# Computed mutations of an antibody Fv against the bacterial ribosomal protein uS17

The target is uS17, a bacterial small ribosomal subunit protein that binds ribosomal RNA. Its surface is rich in lysine and arginine, with small nonpolar residues and a few acids set between them. A protein binder therefore has to answer scattered positive charge while also covering the nonpolar ground beside it.

Target, uS17: MTEATEVNVTESTAPAPKEKSVQKRRRGYVVSDKMDKTIVVEVEDRKSHSLYGKIVRSTKRVKAHDEDNTAGVGDLVLIEETRPLSKDKHFRLVEIVEKAR

Starting Fv, VH then VL: VH: DVQLQESGPSLVKPSQTLSLTCSVTGDSITDDFWSWIRKFPGNRLEYMGYVDLDGDTDYNPSLKSRISITRDTSKNQYYLDLNSVTTEDTATYYCANGSQEYWGQGTLVTVSA VL: DIVLTQSPATLSVTPGNSVSLSCRASQSVRNVLHWYQQKSHESPRLLIKYASILLSGIPSRFSGSGSGTDFTLSINSVETEDFGMYFCQQTLSSPYTFGGGTKLEIK

In silico complex, binder last:
């Protein structure tokens, strides 16, 4: 994990350029924050199939690391693929795009 | 894409265990949460519980002493066991993924002597 | 448990007219409120998630609004295929709960 100092609060809005080209980012809603430093995010997995002219969207749940336990259920978040932090945790929280109202 | 299919008995006697299987195709059950929901006569829906990515469960407290949700990742199936059923457990049982975007067709289970 | 109260229980409408269905929560569920349609002999169909996000493939005549405790599902220019049951669900806190439903029927 490349650390920038104290990135978990405000500096995430100006992302480090060096991770842009090798890391996939996803947006989604937090569906669980029950685990310490771990959120479950519901992300849209978009599949486009030109043969039938339809965009097929499916929604999956993934675990993401939230070091400071900042995100809550209903928040819209941006997460980014990382090297596995555990067997089932391959993402980290980048920013909270929109707090749940 | 993702398809879910419930299977199991349609008739269960009171005091027995209701056991249902959900077969999942088009996705690995290790990649999502998987839930059971039931619909009683009179159109009342009840969320029963789920099994998460790690195989851990969360149950509706009204059912916690009687319910078990398990999975078999090698068969890509997950299961509902509901113990000590009564006629009040008569309902259509649905399996669904975590987002509840994909549902099985539903299976009616009648509890009757 | 968070109770969701849907009103009216039955709503009769002539096709082409618009309707609004209400869901009220016993305590705030923030935006974590979802709407389902269920027609006779079918499984529930997710229409709207997080109060206002329309799922892919759902007609644009459906829309959702609200936050906190008061939520509305709107159907602009109801079509004959829209008749059936509509349920709201909160997934903010366990146990997740559904409303009692609104039956939308032809007038």

Residues are numbered sequentially along each chain shown, not by an antibody scheme. Structures and binding changes alike come from a computational model scoring predicted interfaces; nothing here is measured.

In the starting model, VH lies along the basic strand and loop. Its D27 pairs with target K60, D54 with K63, and E101 hydrogen-bonds to T59. VL covers the nonpolar side, with Y50 and I53 on target Y29, and V32 and L92 on V73. Each round below mutates the template, meaning the best design so far.

## Round 1: VH F33D with VL R30K

VH F33, in CDR-H1, packs on target V40 and R61. VL R30, in CDR-L1, hydrogen-bonds to the backbone of V73 and packs on A100 and R101, but sits close to the like charge of K99.

What is modeled in this case is F33D together with R30K, and the pair appears to enhance binding to the target. It becomes the template. D33 now forms a salt bridge with R61, while K30 keeps A100 and R101 but loses the hydrogen bond. An acid facing an arginine is a plausible source of the gain, though the two mutations are not separated.

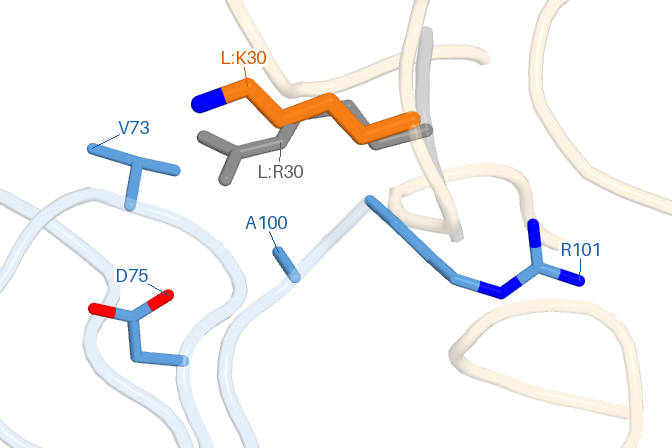
VL R30K near target V73, D75, A100 and R101, with the old side chain in gray, the new one in orange and the target's residues in blue. The close-ups each come from a single predicted structure, whose polar contacts are dashed; the text goes by what most predictions agree on, which may be fewer bonds.

## Round 2: VH D27Q with VH S99K

D27, in CDR-H1, forms a salt bridge with target K47 in the current template. S99, in CDR-H3, hydrogen-bonds to T59.

In the D27Q and S99K variant, the bond with the target is predicted to be much weaker than in the template, which stays as it was. The model finds no placement it can trust, so no new contacts can be read. One mutation removes a negative charge and the other adds a positive one, a likely poor fit to a basic surface.

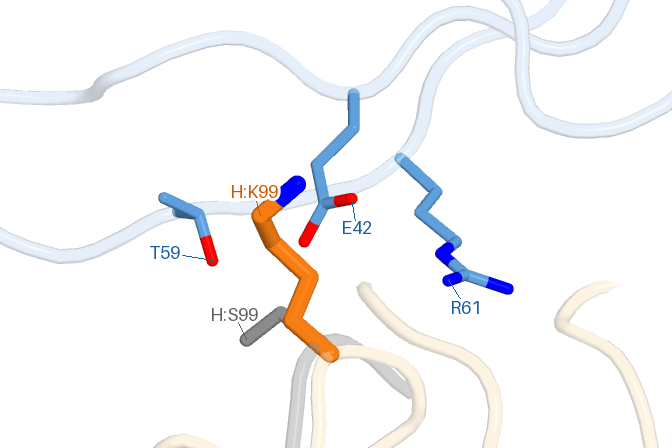
VH S99K laid onto the earlier design's pose, near target E42, T59 and R61.

## Round 3: VH S99I with VL L92Y

S99 again starts from its hydrogen bond to target T59. VL L92, in CDR-L3, packs on V73.

Introducing S99I and L92Y into the binder is expected to lower its affinity for the target, and the template is kept. I99 packs on E42 without the hydrogen bond, while Y92 still packs on V73. VL K49 gains a salt bridge with E42, which does not rescue the design. Isoleucine is bulkier than serine and cannot hydrogen-bond through its side chain, so it may suit this polar spot poorly, but L92Y could share the blame.

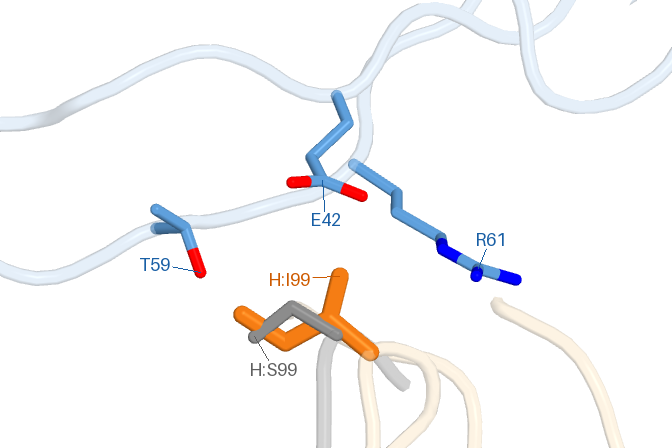
VH S99I near target E42, T59 and R61.

## Round 4: VH G26S

G26 sits at the edge of CDR-H1 and has no steady contact with the target.

What is modeled in this case is G26S, and it appears to leave binding to the target unaffected; the template does not change. S26 makes no steady contact either. Elsewhere, the salt bridge from VH D31 to K60 and the hydrogen bond from S99 to T59 disappear from the model. Since the prediction hardly moves, neither contact looks decisive on its own.

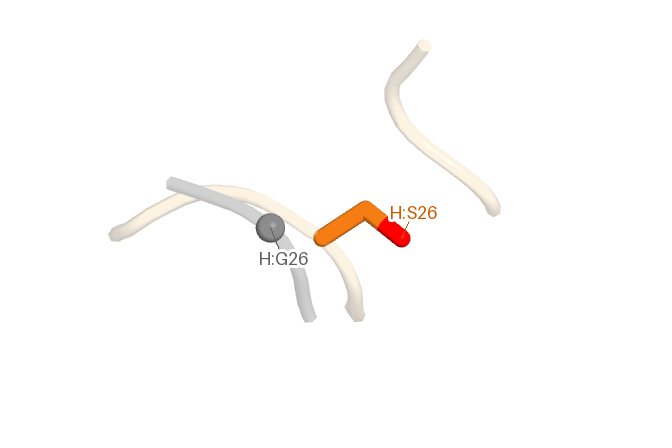
VH G26S, with no target residue close enough to be drawn.

## Round 5: VH N97T with VH S99Y

Both residues belong to CDR-H3. N97 makes only slight contact with target T59, and S99 hydrogen-bonds to the same residue.

In the N97T and S99Y variant, the bond with the target is predicted to be weaker than in the template, which is retained. Y99 reaches V31 and R61, and T97 has no steady contact. Several contacts appear elsewhere, including VL K49 with E42, but the salt bridge from VH D58 to K34 is lost. The added contacts do not explain the decline; tyrosine's bulk in serine's place is one possible cause.

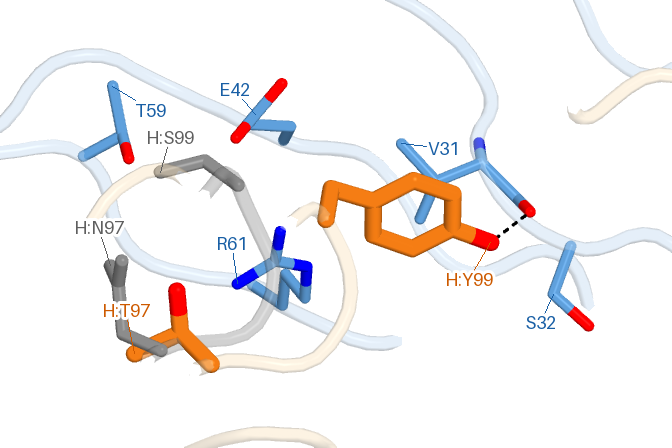
VH S99Y and N97T near target V31, S32, E42, T59 and R61.

## Round 6: VH D33N with VL Y50L

D33 packs on target R61 and forms a salt bridge with it. VL Y50, in CDR-L2, packs on Y29.

Introducing D33N and Y50L into the binder is expected to lower its affinity for the target by a large margin, so the template stands. Again the model settles on no trustworthy placement, and the new contacts are unknown. Asparagine is close to aspartate in size but carries no charge, and leucine lacks tyrosine's ring. Either loss could matter, and this pair cannot say which.

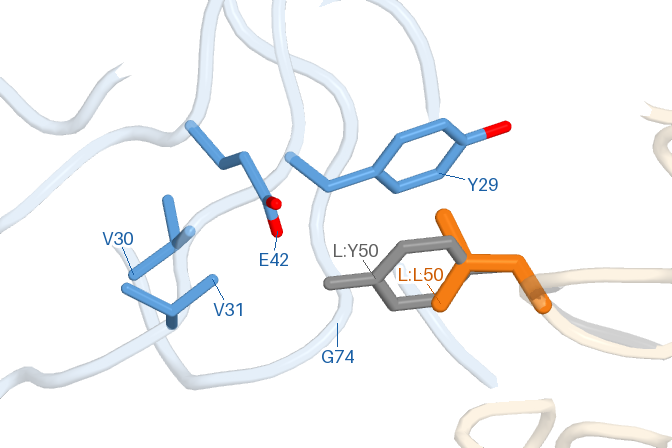
VL Y50L laid onto the earlier design's pose, near target Y29, V30, V31, E42 and G74.

## Round 7: VL Y50W

Here VL Y50, which packs on target Y29, changes alone.

What is modeled in this case is Y50W, and it appears to enhance binding to the target. It is carried forward into the template. W50 packs on Y29, V31 and G74, and VL K49 now pairs with E42. The salt bridge from VH D31 to K60 is lost. As a single mutation, Y50W can take the credit, and tryptophan's larger aromatic surface probably explains the broader coverage.

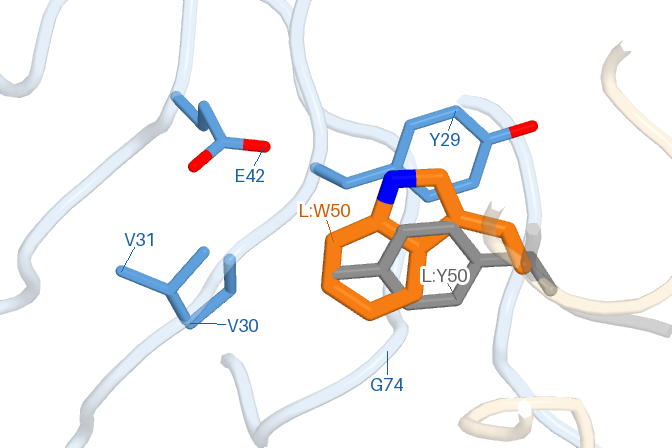
VL Y50W near target Y29, V30, V31, E42 and G74.

## Round 8: VH D54Q with VL I53G

D54, in CDR-H2, forms a salt bridge with target K63 but lies close to the like charge of D88. VL I53, in CDR-L2, packs on Y29.

In the D54Q and I53G variant, the bond with the target is predicted to be about as strong as in the template, which is kept. Q54 still packs on K63, while G53 has no steady contact. Losing the attraction to K63 may be offset by relief from D88, although opposing effects of the two mutations are also possible.

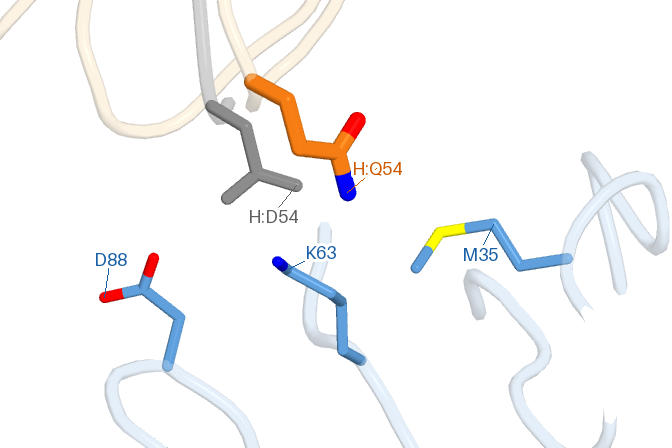
VH D54Q near target M35, K63 and D88.

## Round 9: VL V32M

V32, in CDR-L1, packs on target V73.

Introducing V32M into the binder is expected to lower its affinity for the target greatly, and the template remains. M32 packs on both V73 and G74, yet W50 no longer packs on G74. The longer methionine may be taking space that the tryptophan uses, though the contacts alone do not account for so large a drop.

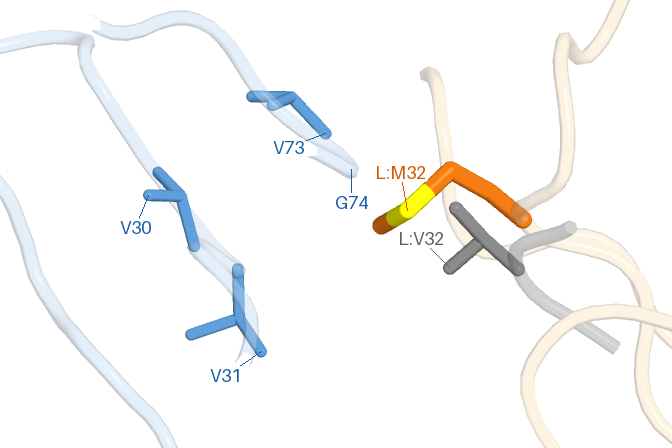
VL V32M near target V30, V31, V73 and G74.

## Round 10: VL I53V

I53 packs on target Y29, and this time it changes alone.

What is modeled in this case is I53V, and it appears to leave binding to the target essentially unaffected. The template is unchanged. V53 still packs on Y29, although the salt bridge from VH D58 to K34 is lost. Valine is only slightly smaller than isoleucine and equally nonpolar, which fits the small effect.

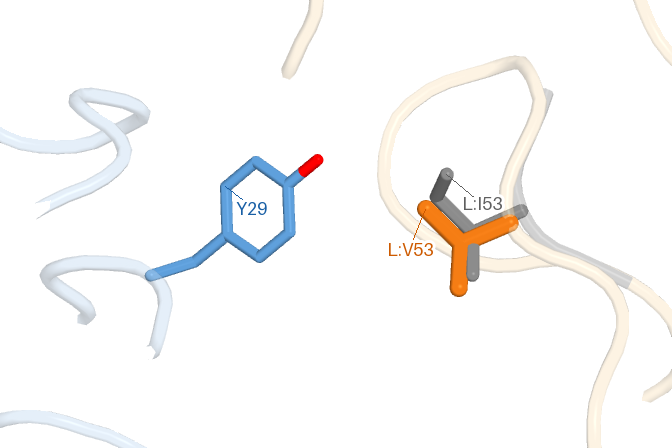
VL I53V near target Y29.

## Round 11: VH Y50S with VH Y102L

VH Y50, in CDR-H2 and distinct from VL position 50, makes slight contact with target K34. Y102, in CDR-H3, packs on S58.

In the Y50S and Y102L variant, the bond with the target is predicted to be stronger than in the template, and the pair is carried forward. S50 has no steady contact, while L102 packs on V56 and R57. VH D27 and D32 both form salt bridges with R57, and E101 packs on it, while D58 loses K34. Leucine beside a valine and acids around an arginine are sensible matches, but the share owed to each mutation is unknown.

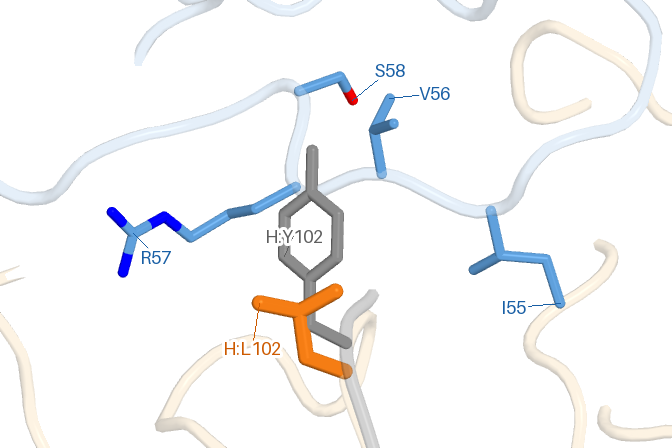
VH Y102L near target I55, V56, R57 and S58.

## Round 12: VL N31S with VL Y96A

N31, in CDR-L1, hydrogen-bonds to the backbone of target G74 and packs on it. Y96, in CDR-L3, makes slight contact with K34.

Introducing N31S and Y96A into the binder is expected to lower its affinity for the target, and the template is kept. Neither new residue has a steady contact. VH D58 regains its salt bridge with K34, without making up the difference. Serine is shorter than asparagine and may fail to reach G74, though Y96A may also contribute.

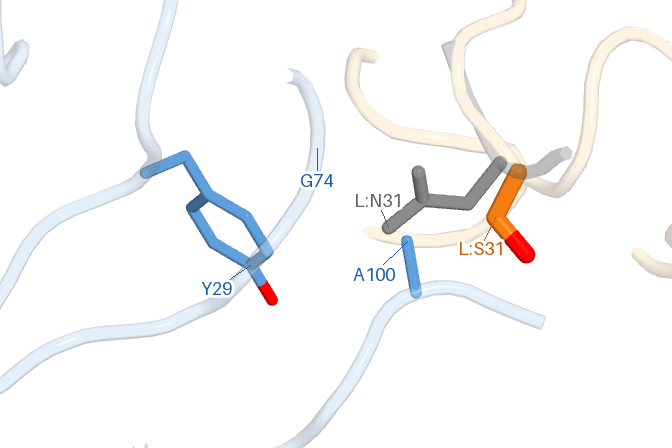
VL N31S near target Y29, G74 and A100.

## Round 13: VL K30V with VL S56T

K30 packs on target A100 and R101. VL S56, in CDR-L2, makes slight contact with the target's S50.

What is modeled in this case is K30V with S56T, and it appears to impair binding to the target. The template stays. V30 packs on the same two residues as before, T56 has no steady contact, and VL K49 comes close to the like charge of R61. These changes do not clearly explain the result.

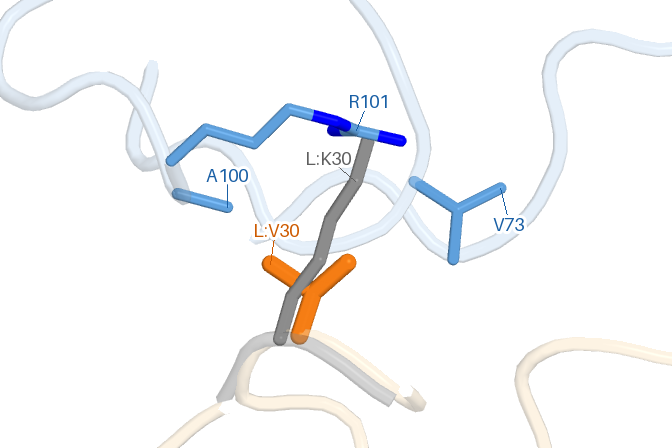
VL K30V near target V73, A100 and R101.

## Round 14: VH L102V

L102 packs on target V56 and R57.

In the L102V variant, the bond with the target is predicted to be about as strong as in the template, which does not change. V102 keeps R57 but not V56, while VH D1 gains a salt bridge with R46. The smaller side chain is still nonpolar, and the new charge pair may compensate for the lost packing.

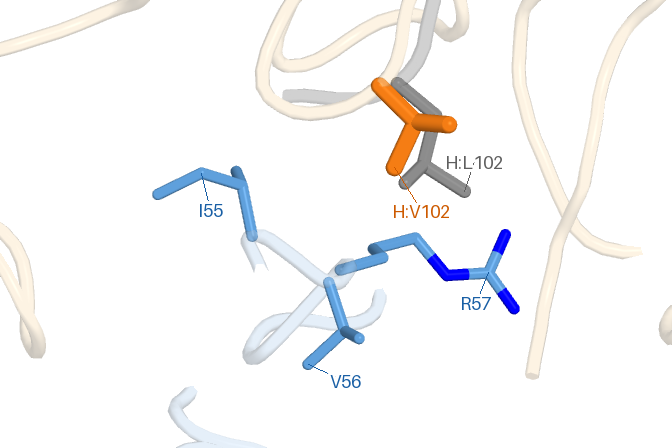
VH L102V near target I55, V56 and R57.

## Round 15: VH S99R with VL L92F

In this template S99 makes only slight contact with target E42, R57, T59 and R61. VL L92 packs on V73.

Introducing S99R and L92F into the binder is expected to lower its affinity for the target by a wide margin, so the template holds. R99 packs on E42, T59 and R61 and hydrogen-bonds to T59, and F92 keeps V73. However, VH E101 loses its contacts with R57 and S58 and comes close to the like charge of E42. The large arginine may displace E101, although L92F cannot be ruled out as a contributor.

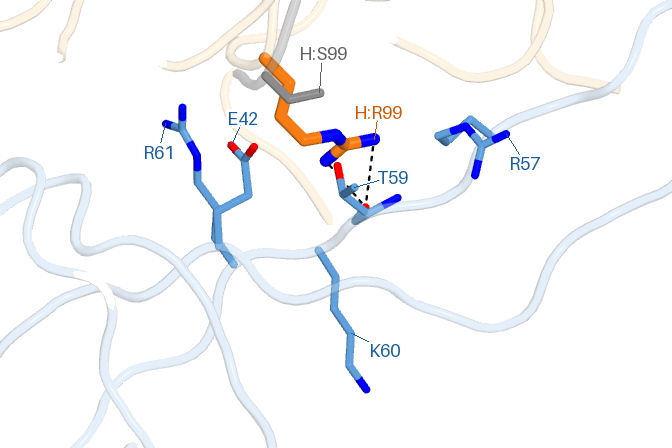
VH S99R near target E42, R57, T59, K60 and R61.

## Round 16: VH D32L with VL I53V

D32, in CDR-H1, forms a salt bridge with target R57. VL I53 packs on Y29.

What is modeled in this case is D32L with I53V, and it appears to impair binding to the target. The template is retained. L32 packs on V40, R61, V62 and K63, V53 stays on Y29, and the whole binder shifts. VH D27 loses its salt bridge with R57, and E101 no longer packs there. I53V was nearly neutral alone on an earlier template, so losing the acid at position 32 is the likelier cause.

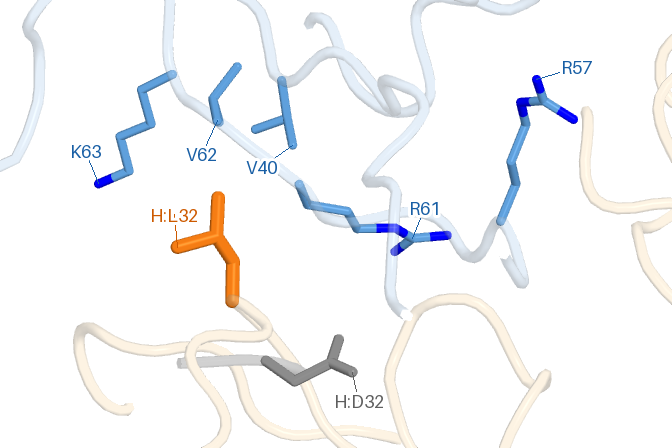
VH D32L near target V40, R57, R61, V62 and K63.

## Round 17: VL K30R with VL W50Y

K30 packs on target A100 and R101. W50 packs on Y29, V31 and G74.

In the K30R and W50Y variant, the bond with the target is predicted to be far weaker than in the template, which remains in place. R30 gains a salt bridge with D75 and a hydrogen bond to the backbone of V73, but Y50 gives up V31. Across the interface, VH D32 and E101 lose R57. The smaller aromatic surface at position 50 probably contributes, in line with Round 7, but the pair does not isolate it.

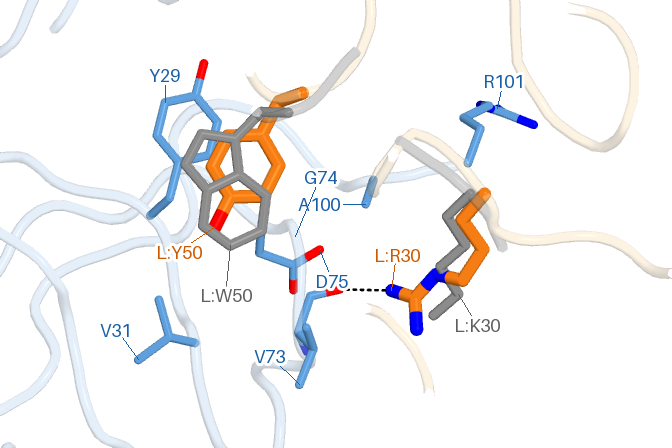
VL K30R and W50Y near target Y29, V31, V73, G74, D75, A100 and R101.

## The final design

The best design overall is the template set in Round 11. It carries F33D, Y50S and Y102L in VH, and R30K and Y50W in VL, and is predicted to bind far more strongly than the start.

Final Fv, VH then VL: VH: DVQLQESGPSLVKPSQTLSLTCSVTGDSITDDDWSWIRKFPGNRLEYMGSVDLDGDTDYNPSLKSRISITRDTSKNQYYLDLNSVTTEDTATYYCANGSQELWGQGTLVTVSA VL: DIVLTQSPATLSVTPGNSVSLSCRASQSVKNVLHWYQQKSHESPRLLIKWASILLSGIPSRFSGSGSGTDFTLSINSVETEDFGMYFCQQTLSSPYTFGGGTKLEIK

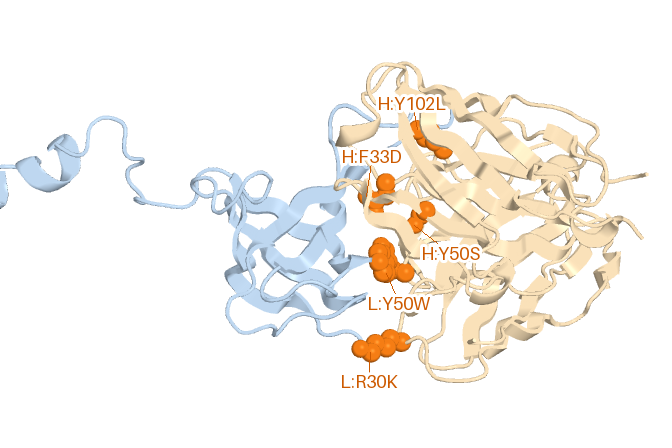
The whole final complex, with the target in pale blue, the binder in pale orange and the side chains that differ from the start as orange spheres.

## What this target wants from a binder

The predictions favor acids in VH facing the target's basic strand and loop. In the final model D27 and D32 pair with R57, D33 pairs with R61, and E101 hydrogen-bonds to S58 and T59. Replacing D27, D32 or D33 accompanies a predicted loss each time, always within a pair. D54 looks less critical, since D54Q with I53G is nearly neutral, perhaps because D88 lies close by.

VH position 102 suits a modest nonpolar side chain, with leucine and valine predicted to be nearly equal. At VH 99 the predictions favor keeping serine: lysine, isoleucine, tyrosine and arginine all appear in weaker variants. Each came with a second mutation, so the warning against bulk there is strong but not proven.

In VL, position 50 wants a broad aromatic side chain over Y29, V31 and G74, and tryptophan's advantage over tyrosine is the clearest single result. Position 32 wants a compact valine against V73, not a longer methionine. Asparagine at 31 is worth keeping for G74, and lysine at 30 for A100 and R101, though both lessons rest on paired mutations. Position 53 tolerates isoleucine or valine on Y29.

What the predictions advise against is removing acids near R57 and R61, adding positive charge or bulk at VH 99, and counting contacts as if each were a gain. Several variants touch more of the target and are still predicted to bind it less well.